# Editing a nanobody against a DUF4440 domain protein

## The starting interface

The starting design was a 117-residue nanobody that sat on a DUF4440 domain-containing protein from Acidobacteriaceae, mainly through its CDR2 and CDR3 loops. Structures and effects on binding are a prediction model's educated guesses, and none was measured.

Target sequence: MTFRGFLLIGCISVLGIPACHAQACPSTNTLPELIKALDDAVSGPGNKDRTCLRGLMAPDAKLIPVSKSPEGKWESQPLTVEDWVTRVAKRGDKEFYERQVKYSSQTFGQIAQIWSTFEIRPTPDGKAMARGINAIQAIREGPGDGSGWKVTQIIWKDESPGDPVRAKDLP

Starting nanobody: EVQLVESGGGLVQPGGSLRLSCAASGGSIIDFAIGWFRQAPGKEREFVAAINLLLDFTAYADSVKGRFTISADNSKNTAYLQMNSLKPEDTAVYYCAKFQAKLWSDWGQGTLVTVSS

Here is the predicted structure of the unmutated complex.
Amino acid sequence: MTFRGFLLIGCISVLGIPACHAQACPSTNTLPELIKALDDAVSGPGNKDRTCLRGLMAPDAKLIPVSKSPEGKWESQPLTVEDWVTRVAKRGDKEFYERQVKYSSQTFGQIAQIWSTFEIRPTPDGKAMARGINAIQAIREGPGDGSGWKVTQIIWKDESPGDPVRAKDLP
Amino acid sequence: EVQLVESGGGLVQPGGSLRLSCAASGGSIIDFAIGWFRQAPGKEREFVAAINLLLDFTAYADSVKGRFTISADNSKNTAYLQMNSLKPEDTAVYYCAKFQAKLWSDWGQGTLVTVSS
Repeated sequence: MTFRGFLLIGCISVLGIPACHAQACPSTNTLPELIKALDDAVSGPGNKDRTCLRGLMAPDAKLIPVSKSPEGKWESQPLTVEDWVTRVAKRGDKEFYERQVKYSSQTFGQIAQIWSTFEIRPTPDGKAMARGINAIQAIREGPGDGSGWKVTQIIWKDESPGDPVRAKDLP
Repeated sequence: EVQLVESGGGLVQPGGSLRLSCAASGGSIIDFAIGWFRQAPGKEREFVAAINLLLDFTAYADSVKGRFTISADNSKNTAYLQMNSLKPEDTAVYYCAKFQAKLWSDWGQGTLVTVSS
């Protein structure tokens, strides 16, 4: 039995004990890398370990869903990263996948903004269960460990009949 | 927030049918997805089915696929769960919930379904 640089081990024989492999969080040296890392970090089982998600967030980052109140007014409830983690953990083992299916960005030095169409799916394939727009603000941190693009804020809203995702924001 | 009220639960024999309703107020069901979940005594809440009218989306848990059908009537602001070929394992409190802005919320109070032989 041979081990390699990854300790990707299944239990095979006798008393071989599989270890929980620590996975390094992805680098975010580019905005496309940040987007992929975000998709991966928010996807999966609701109770998934969110260490890599926390690593993508600048200090005091805000996650801001926009929805209608019972009175029909648009409002927001800013969440901390830990608020979001706690709420999504209530899904238990149920998996959900988020992907940014089309985005554009503007960058000036250490600041960026990203306008991105998201889709939510219960499986990696199939039809989207929900779709909308993420407005992402990011800052480039570094140098040193943890350098790269970090999220300072995401504001998002679901598509609705009054606010359809426009053709320019679709693949 | 949206208020969701489940109804249509009851006692039914194995092989029977029931139709559950999830009536929404304080929001329009075209603006969000609606899901059905169930919780049997001593078990965790589990997903049953979901619908998004705007996106023409439906999904089912494997345990109910082919037996249960989710639908919605936008004019009545109501989602439905048609449950056919019911089994004792389907006994649970059934809840509906809203999925909006990437989160499940606005859980109803639940309706009891009992399938007894």

Numbering runs sequentially along each chain, without an antibody scheme. In CDR3, K102 lay against target F118, I120 and W156, formed a salt bridge with target E98, and hydrogen-bonded to target R91 and N134. The backbone of its neighbor A101 bonded to target W156 and D158. Binder F57, F99 and W104 gathered around target M129, while L54 and L55 rested on target residues 159–161 and 130–131, respectively.

Each mutant was built on the baseline, meaning the best design up to that point. All edits were in the nanobody.

## CDR2 and CDR3 against the target's strands

Under F57Y+F99K, predicted binding was far worse, and the baseline stayed. The mutant could not be docked with confidence, so there were no new contacts to compare. Binder F99 had covered target I120, M129 and A130, a nonpolar patch that would probably suit a charged lysine poorly, though the hydroxyl added at 57 may also have mattered.

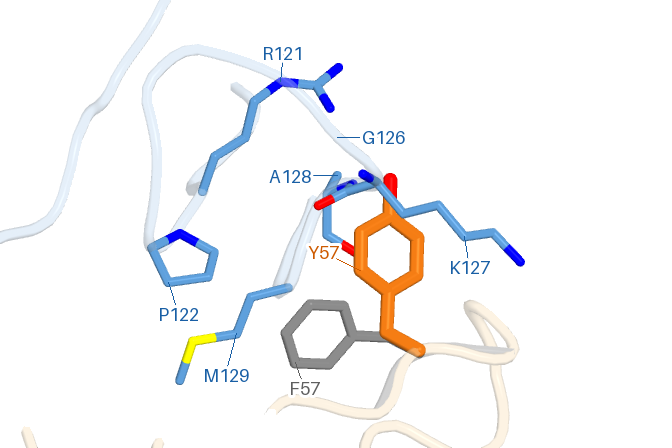
F57Y is overlaid on the earlier design's pose near target P122, K127, A128 and M129, with the old side chain in gray, the new one in orange and target residues in blue. Each close-up shows one of several predicted models, with close polar atoms joined by dashes; the discussion ignores those that don't recur across predictions.

The interface of L54A+L55I was likely worse than that of the baseline, and the pair was dropped. Binder L54 had spanned target E159, S160 and P161, but the short alanine reached only P161. Position 55 moved from target A130 and R131 to E159. Binder D56 lost its bonds to target K127, and new salt bridges to target K68 and K94 apparently did not compensate.

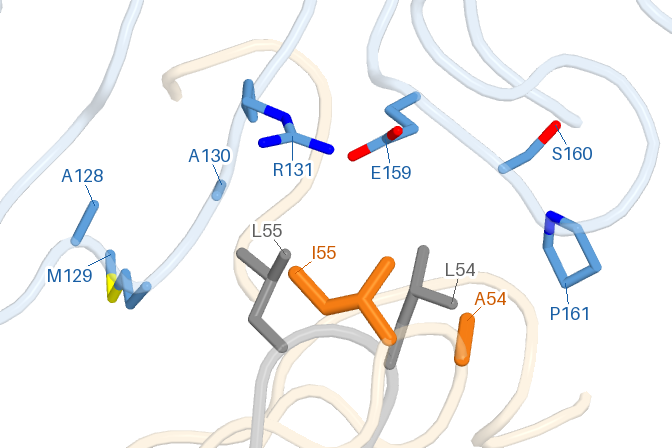
L54A and L55I are shown with target A130, R131 and E159 to P161.

The model suggested that K102L+L103M left affinity far lower than before, so neither edit was kept. Leucine at 102 touched only target W84 and I120, giving up the lysine's salt bridge and hydrogen bonds. Methionine at 103 retained target R87 and added R91. The lysine was the likelier loss, since it offers both a hydrocarbon stem for the aromatic rings and a charged tip for target E98.

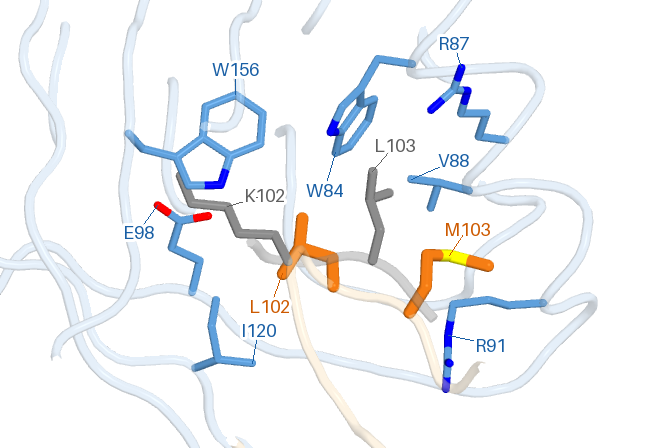
K102L and L103M appear among target W84, R87, R91, E98, I120 and W156.

The predicted effect of L55F+F57Y on binding was strongly negative, and the baseline held. Phenylalanine at 55 added target M129 to the leucine's contacts, while tyrosine at 57 let go of target A128. Binder D56 lost its salt bridge to target K127. Two enlarged neighbors may have crowded each other, but these modest shifts did not account for so large a drop.

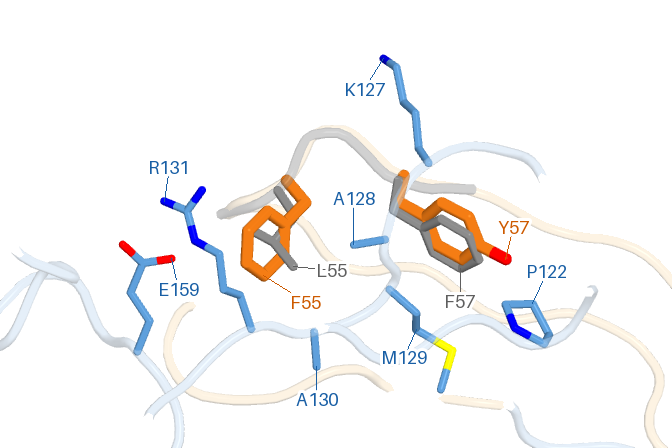
L55F and F57Y are drawn beside target P122 and K127 to R131.

Under I30L+N52R+F57L+A101L, modelled binding was worse, and the mutant was set aside. The whole pose shifted. Binder L30 only grazed target P161, R52 traded a hydrogen bond to the target M129 backbone for one to E159, and L57 kept only target A128 of the ring's partners. Leucine at 101 reached target P65 to S67 but lost the backbone bond to W156, perhaps because its bulk displaced the loop.

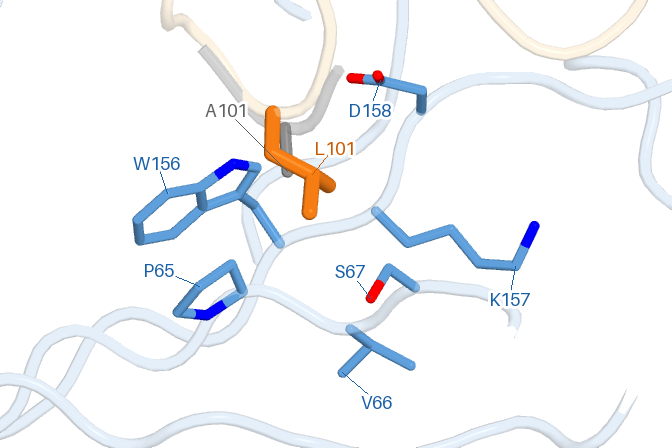
A101L is shown near target P65, V66, S67, W156 and D158.

Against the target, D31L+F99Q likely made a much poorer interface than the baseline, which remained in place. Position 31 hardly met the target with either side chain. Glutamine at 99 kept target M129 but lost I120 and A130. Together with the earlier lysine mutant, this suggested that the patch prefers a broad, nonpolar side chain.

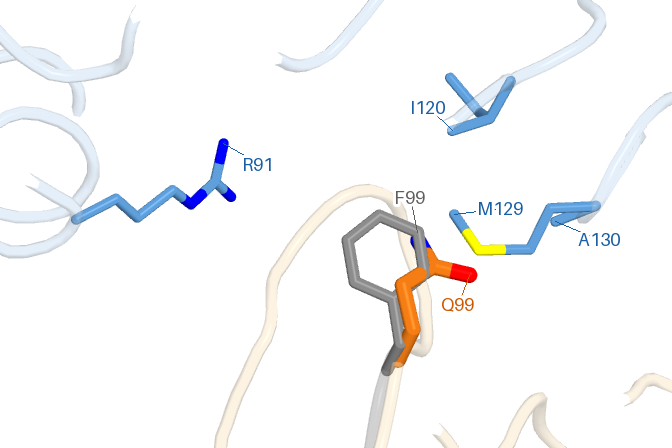
F99Q is shown with target R91, I120, M129 and A130.

## CDR1 and the helix-facing side of CDR3

The model suggested that S28T+I30R+L53V+L103E raised affinity, and this mutant became the baseline. Binder positions 28 and 53 had no lasting contact before or after, and R30 lay on target P161 as isoleucine had. Glutamate at 103 still leaned on target R87 and added a salt bridge to R91. Pairing an acid with these helix arginines plausibly outweighed a few lost packing contacts, although no mutant tested that edit alone.

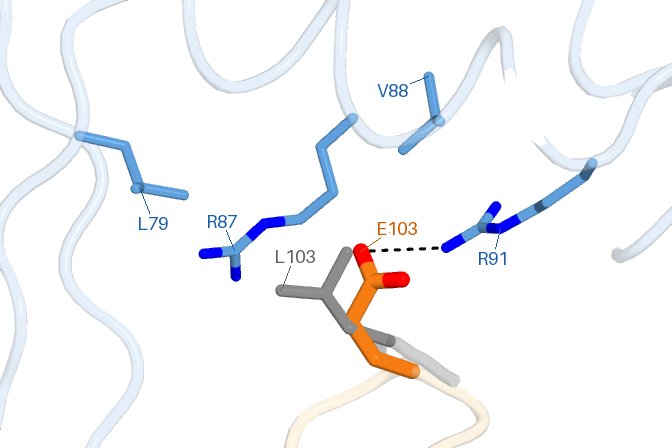
L103E is drawn with target L79, R87, V88 and R91.

## Position 55 and the surrounding loops

The computed effect of L55M+A101P on binding was negative, so both edits were discarded. Methionine met the same target residues as leucine had in this baseline: A128, A130 and R131. Proline at 101 touched target P65 but lost the backbone bonds to W156 and D158, and binder K102 switched its own backbone bond from target R91 to D158. Proline is rigid and lacks an amide hydrogen, which made it the more probable cause.

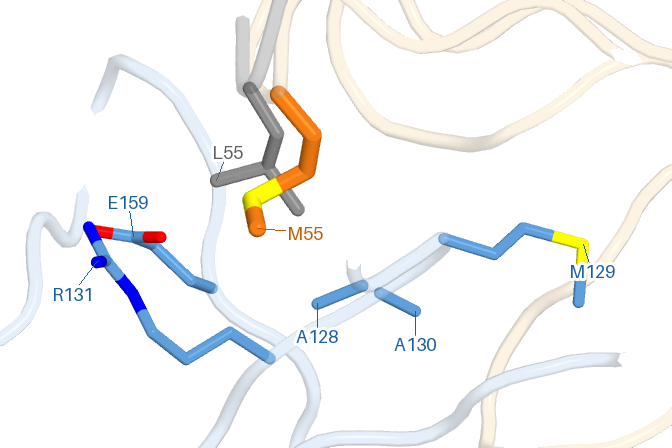
L55M is shown beside target A128, A130 and R131.

Under F32Y+L55I, predicted binding was better, and both edits joined the baseline. Binder residue 32 stayed clear of steady contact. Isoleucine at 55 left target A128 and A130, kept R131 and gained E159. Elsewhere, binder V2 and D31 settled on target P70 and K68, and G27 formed a backbone-to-backbone hydrogen bond with P70, while R30 eased off target P161 and D56 released target K127.

The gain may have come from this reseating against the target's 68–70 loop. Since L55I had also appeared in a poorer mutant alongside L54A, its value could not be separated from its company.

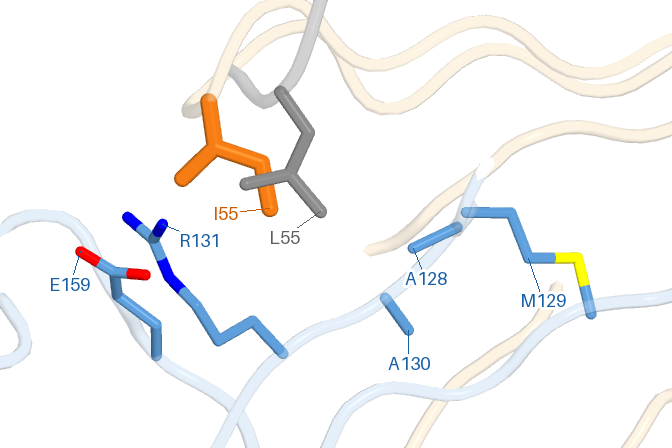
L55I is shown with target A128, A130, R131 and E159.

The interface of R30Y+F57Y+Q100N+A101L was likely far worse than that of the baseline, and the edits went no further. Binder Y30 gained packing on target P161, and Y57 exchanged target R131 for K127. Binder Q100 had lain on target S67 and bonded to the backbone of K68, a bond the shorter asparagine did not make. Leucine at 101 again lost the bond to target W156, and the grip of binder V2, G27 and D31 on the 68–70 loop disappeared.

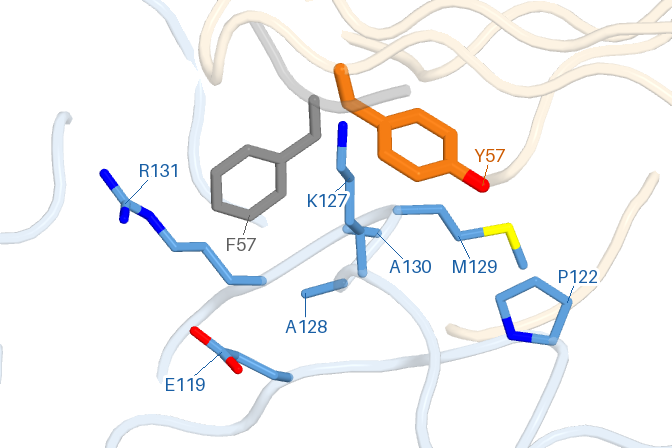
F57Y is drawn near target K127, A128, M129 and R131.

The model suggested that G26E+I55R left affinity lower than before, and the baseline was retained. Position 26 only brushed target P70 either way. Arginine at 55 formed salt bridges with target E119 and E159 and bonded to the A128 backbone, but it also brought its positive charge close to target R131. That repulsion, or another loss of the contacts with target K68 and P70, may have outweighed the new bonds.

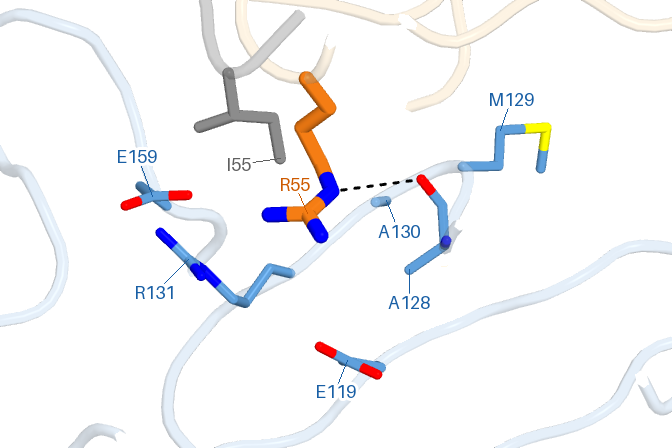
I55R appears among target E119, A128, R131 and E159.

The predicted effect of R30L+I55L+A101N+E103R was strongly negative, and nothing was carried forward. No reliable pose emerged, so any explanation rested on the old contacts. Binder E103, by now salt-bridged to target R87, had become an arginine that would be expected to repel it. The enlarged side chain at 101 could also have disturbed the backbone bonds there.

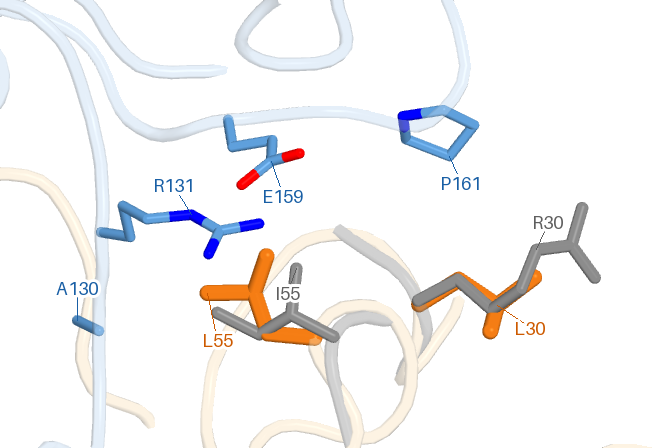
I55L and R30L are superimposed on the earlier design's pose near target A130, R131, E159 and P161.

Under G27S+I55T, modelled binding was far worse, leaving the baseline unchanged. Serine at 27 lost the backbone bond to target P70, possibly because it required a conformation easier for glycine. The smaller, polar threonine at 55 bonded to the target A128 backbone but no longer packed on R131 or E159. Binder F57 also slipped off target R131.

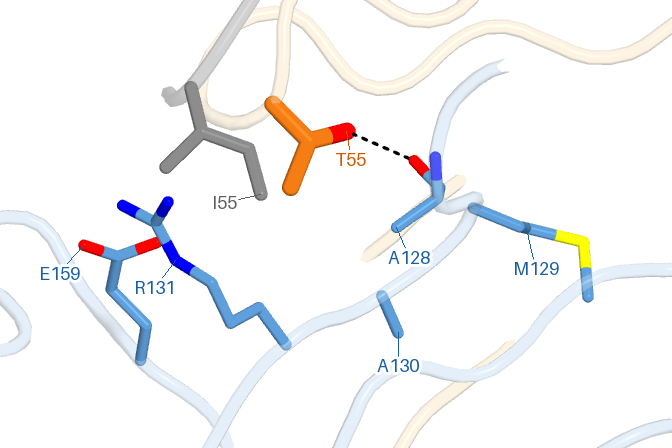
I55T is shown with target A128, R131 and E159.

## Around the target's 156–161 stretch

Compared with the baseline, L54M+E103M likely made a worse interface, and it was not adopted. Methionine at 54 covered target E159 to P161 just as leucine had. Methionine at 103 touched target R87 and V88 but could form no salt bridge. This supported the case for an acid there, although binder I55 also lost contact with target R131.

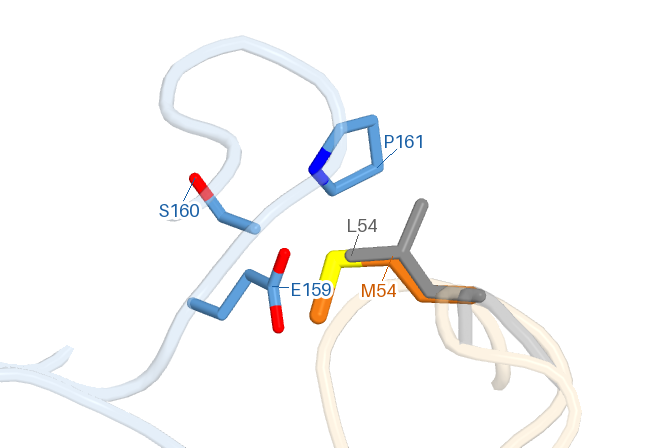
L54M is drawn against target E159, S160 and P161.

The model suggested that N52M+T58W+Q100T+A101I left affinity far lower than before, and the mutant was discarded. It had no trustworthy pose. Binder N52 and Q100 had hydrogen-bonded to the target backbone at M129 and K68, and their replacements were probably unable to do the same. Positions 58 and 101 also gained bulk, so no single edit could be blamed.

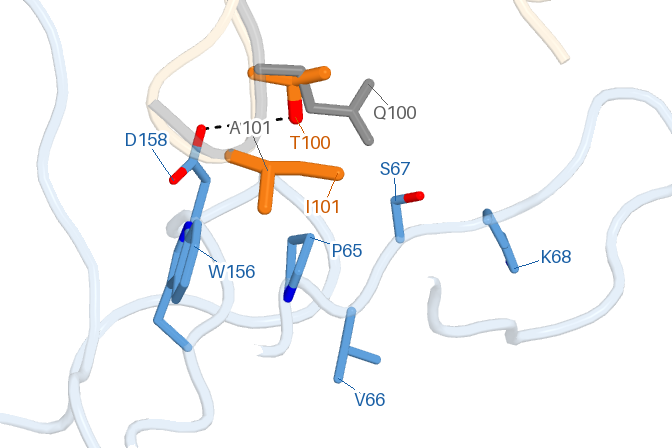
Q100T and A101I are shown near target S67, K68, W156 and D158.

## The resulting complex

The best design overall carried S28T+I30R+F32Y+L53V+L55I+L103E. Its predicted binding was far better than that of the start, and its interface was modelled with confidence.

Final nanobody: EVQLVESGGGLVQPGGSLRLSCAASGGTIRDYAIGWFRQAPGKEREFVAAINVLIDFTAYADSVKGRFTISADNSKNTAYLQMNSLKPEDTAVYYCAKFQAKEWSDWGQGTLVTVSS

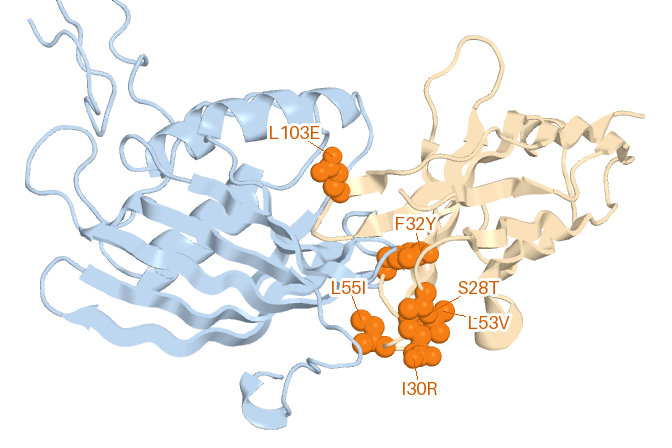
The whole final complex is shown with the target in pale blue, the binder in pale orange and the side chains that differ from the start as orange spheres.

## What this target wants

The predictions favored a CDR3 with lysine at 102, reaching target E98 amid aromatic residues, and an acid at 103, facing target R87 and R91. They also favored nonpolar cover around target M129 from binder F57, F99 and W104, with leucine at 54 on target E159 to P161 and an aliphatic residue at 55 beside target R131. Binder N52 and Q100 supplied hydrogen bonds to the target backbone, A101 bonded through its own backbone to target W156 and D158, and binder V2, G27 and D31 held the target's 68–70 loop.

The predictions argued against polar or charged residues at 99, anything larger than alanine at 101, removing the charge at 102, reversing it at 103, and replacing glycine at 27. Every mutant containing F57Y also fared far worse. Because edits always came in groups, these preferences were inferences, firmest where several mutants agreed.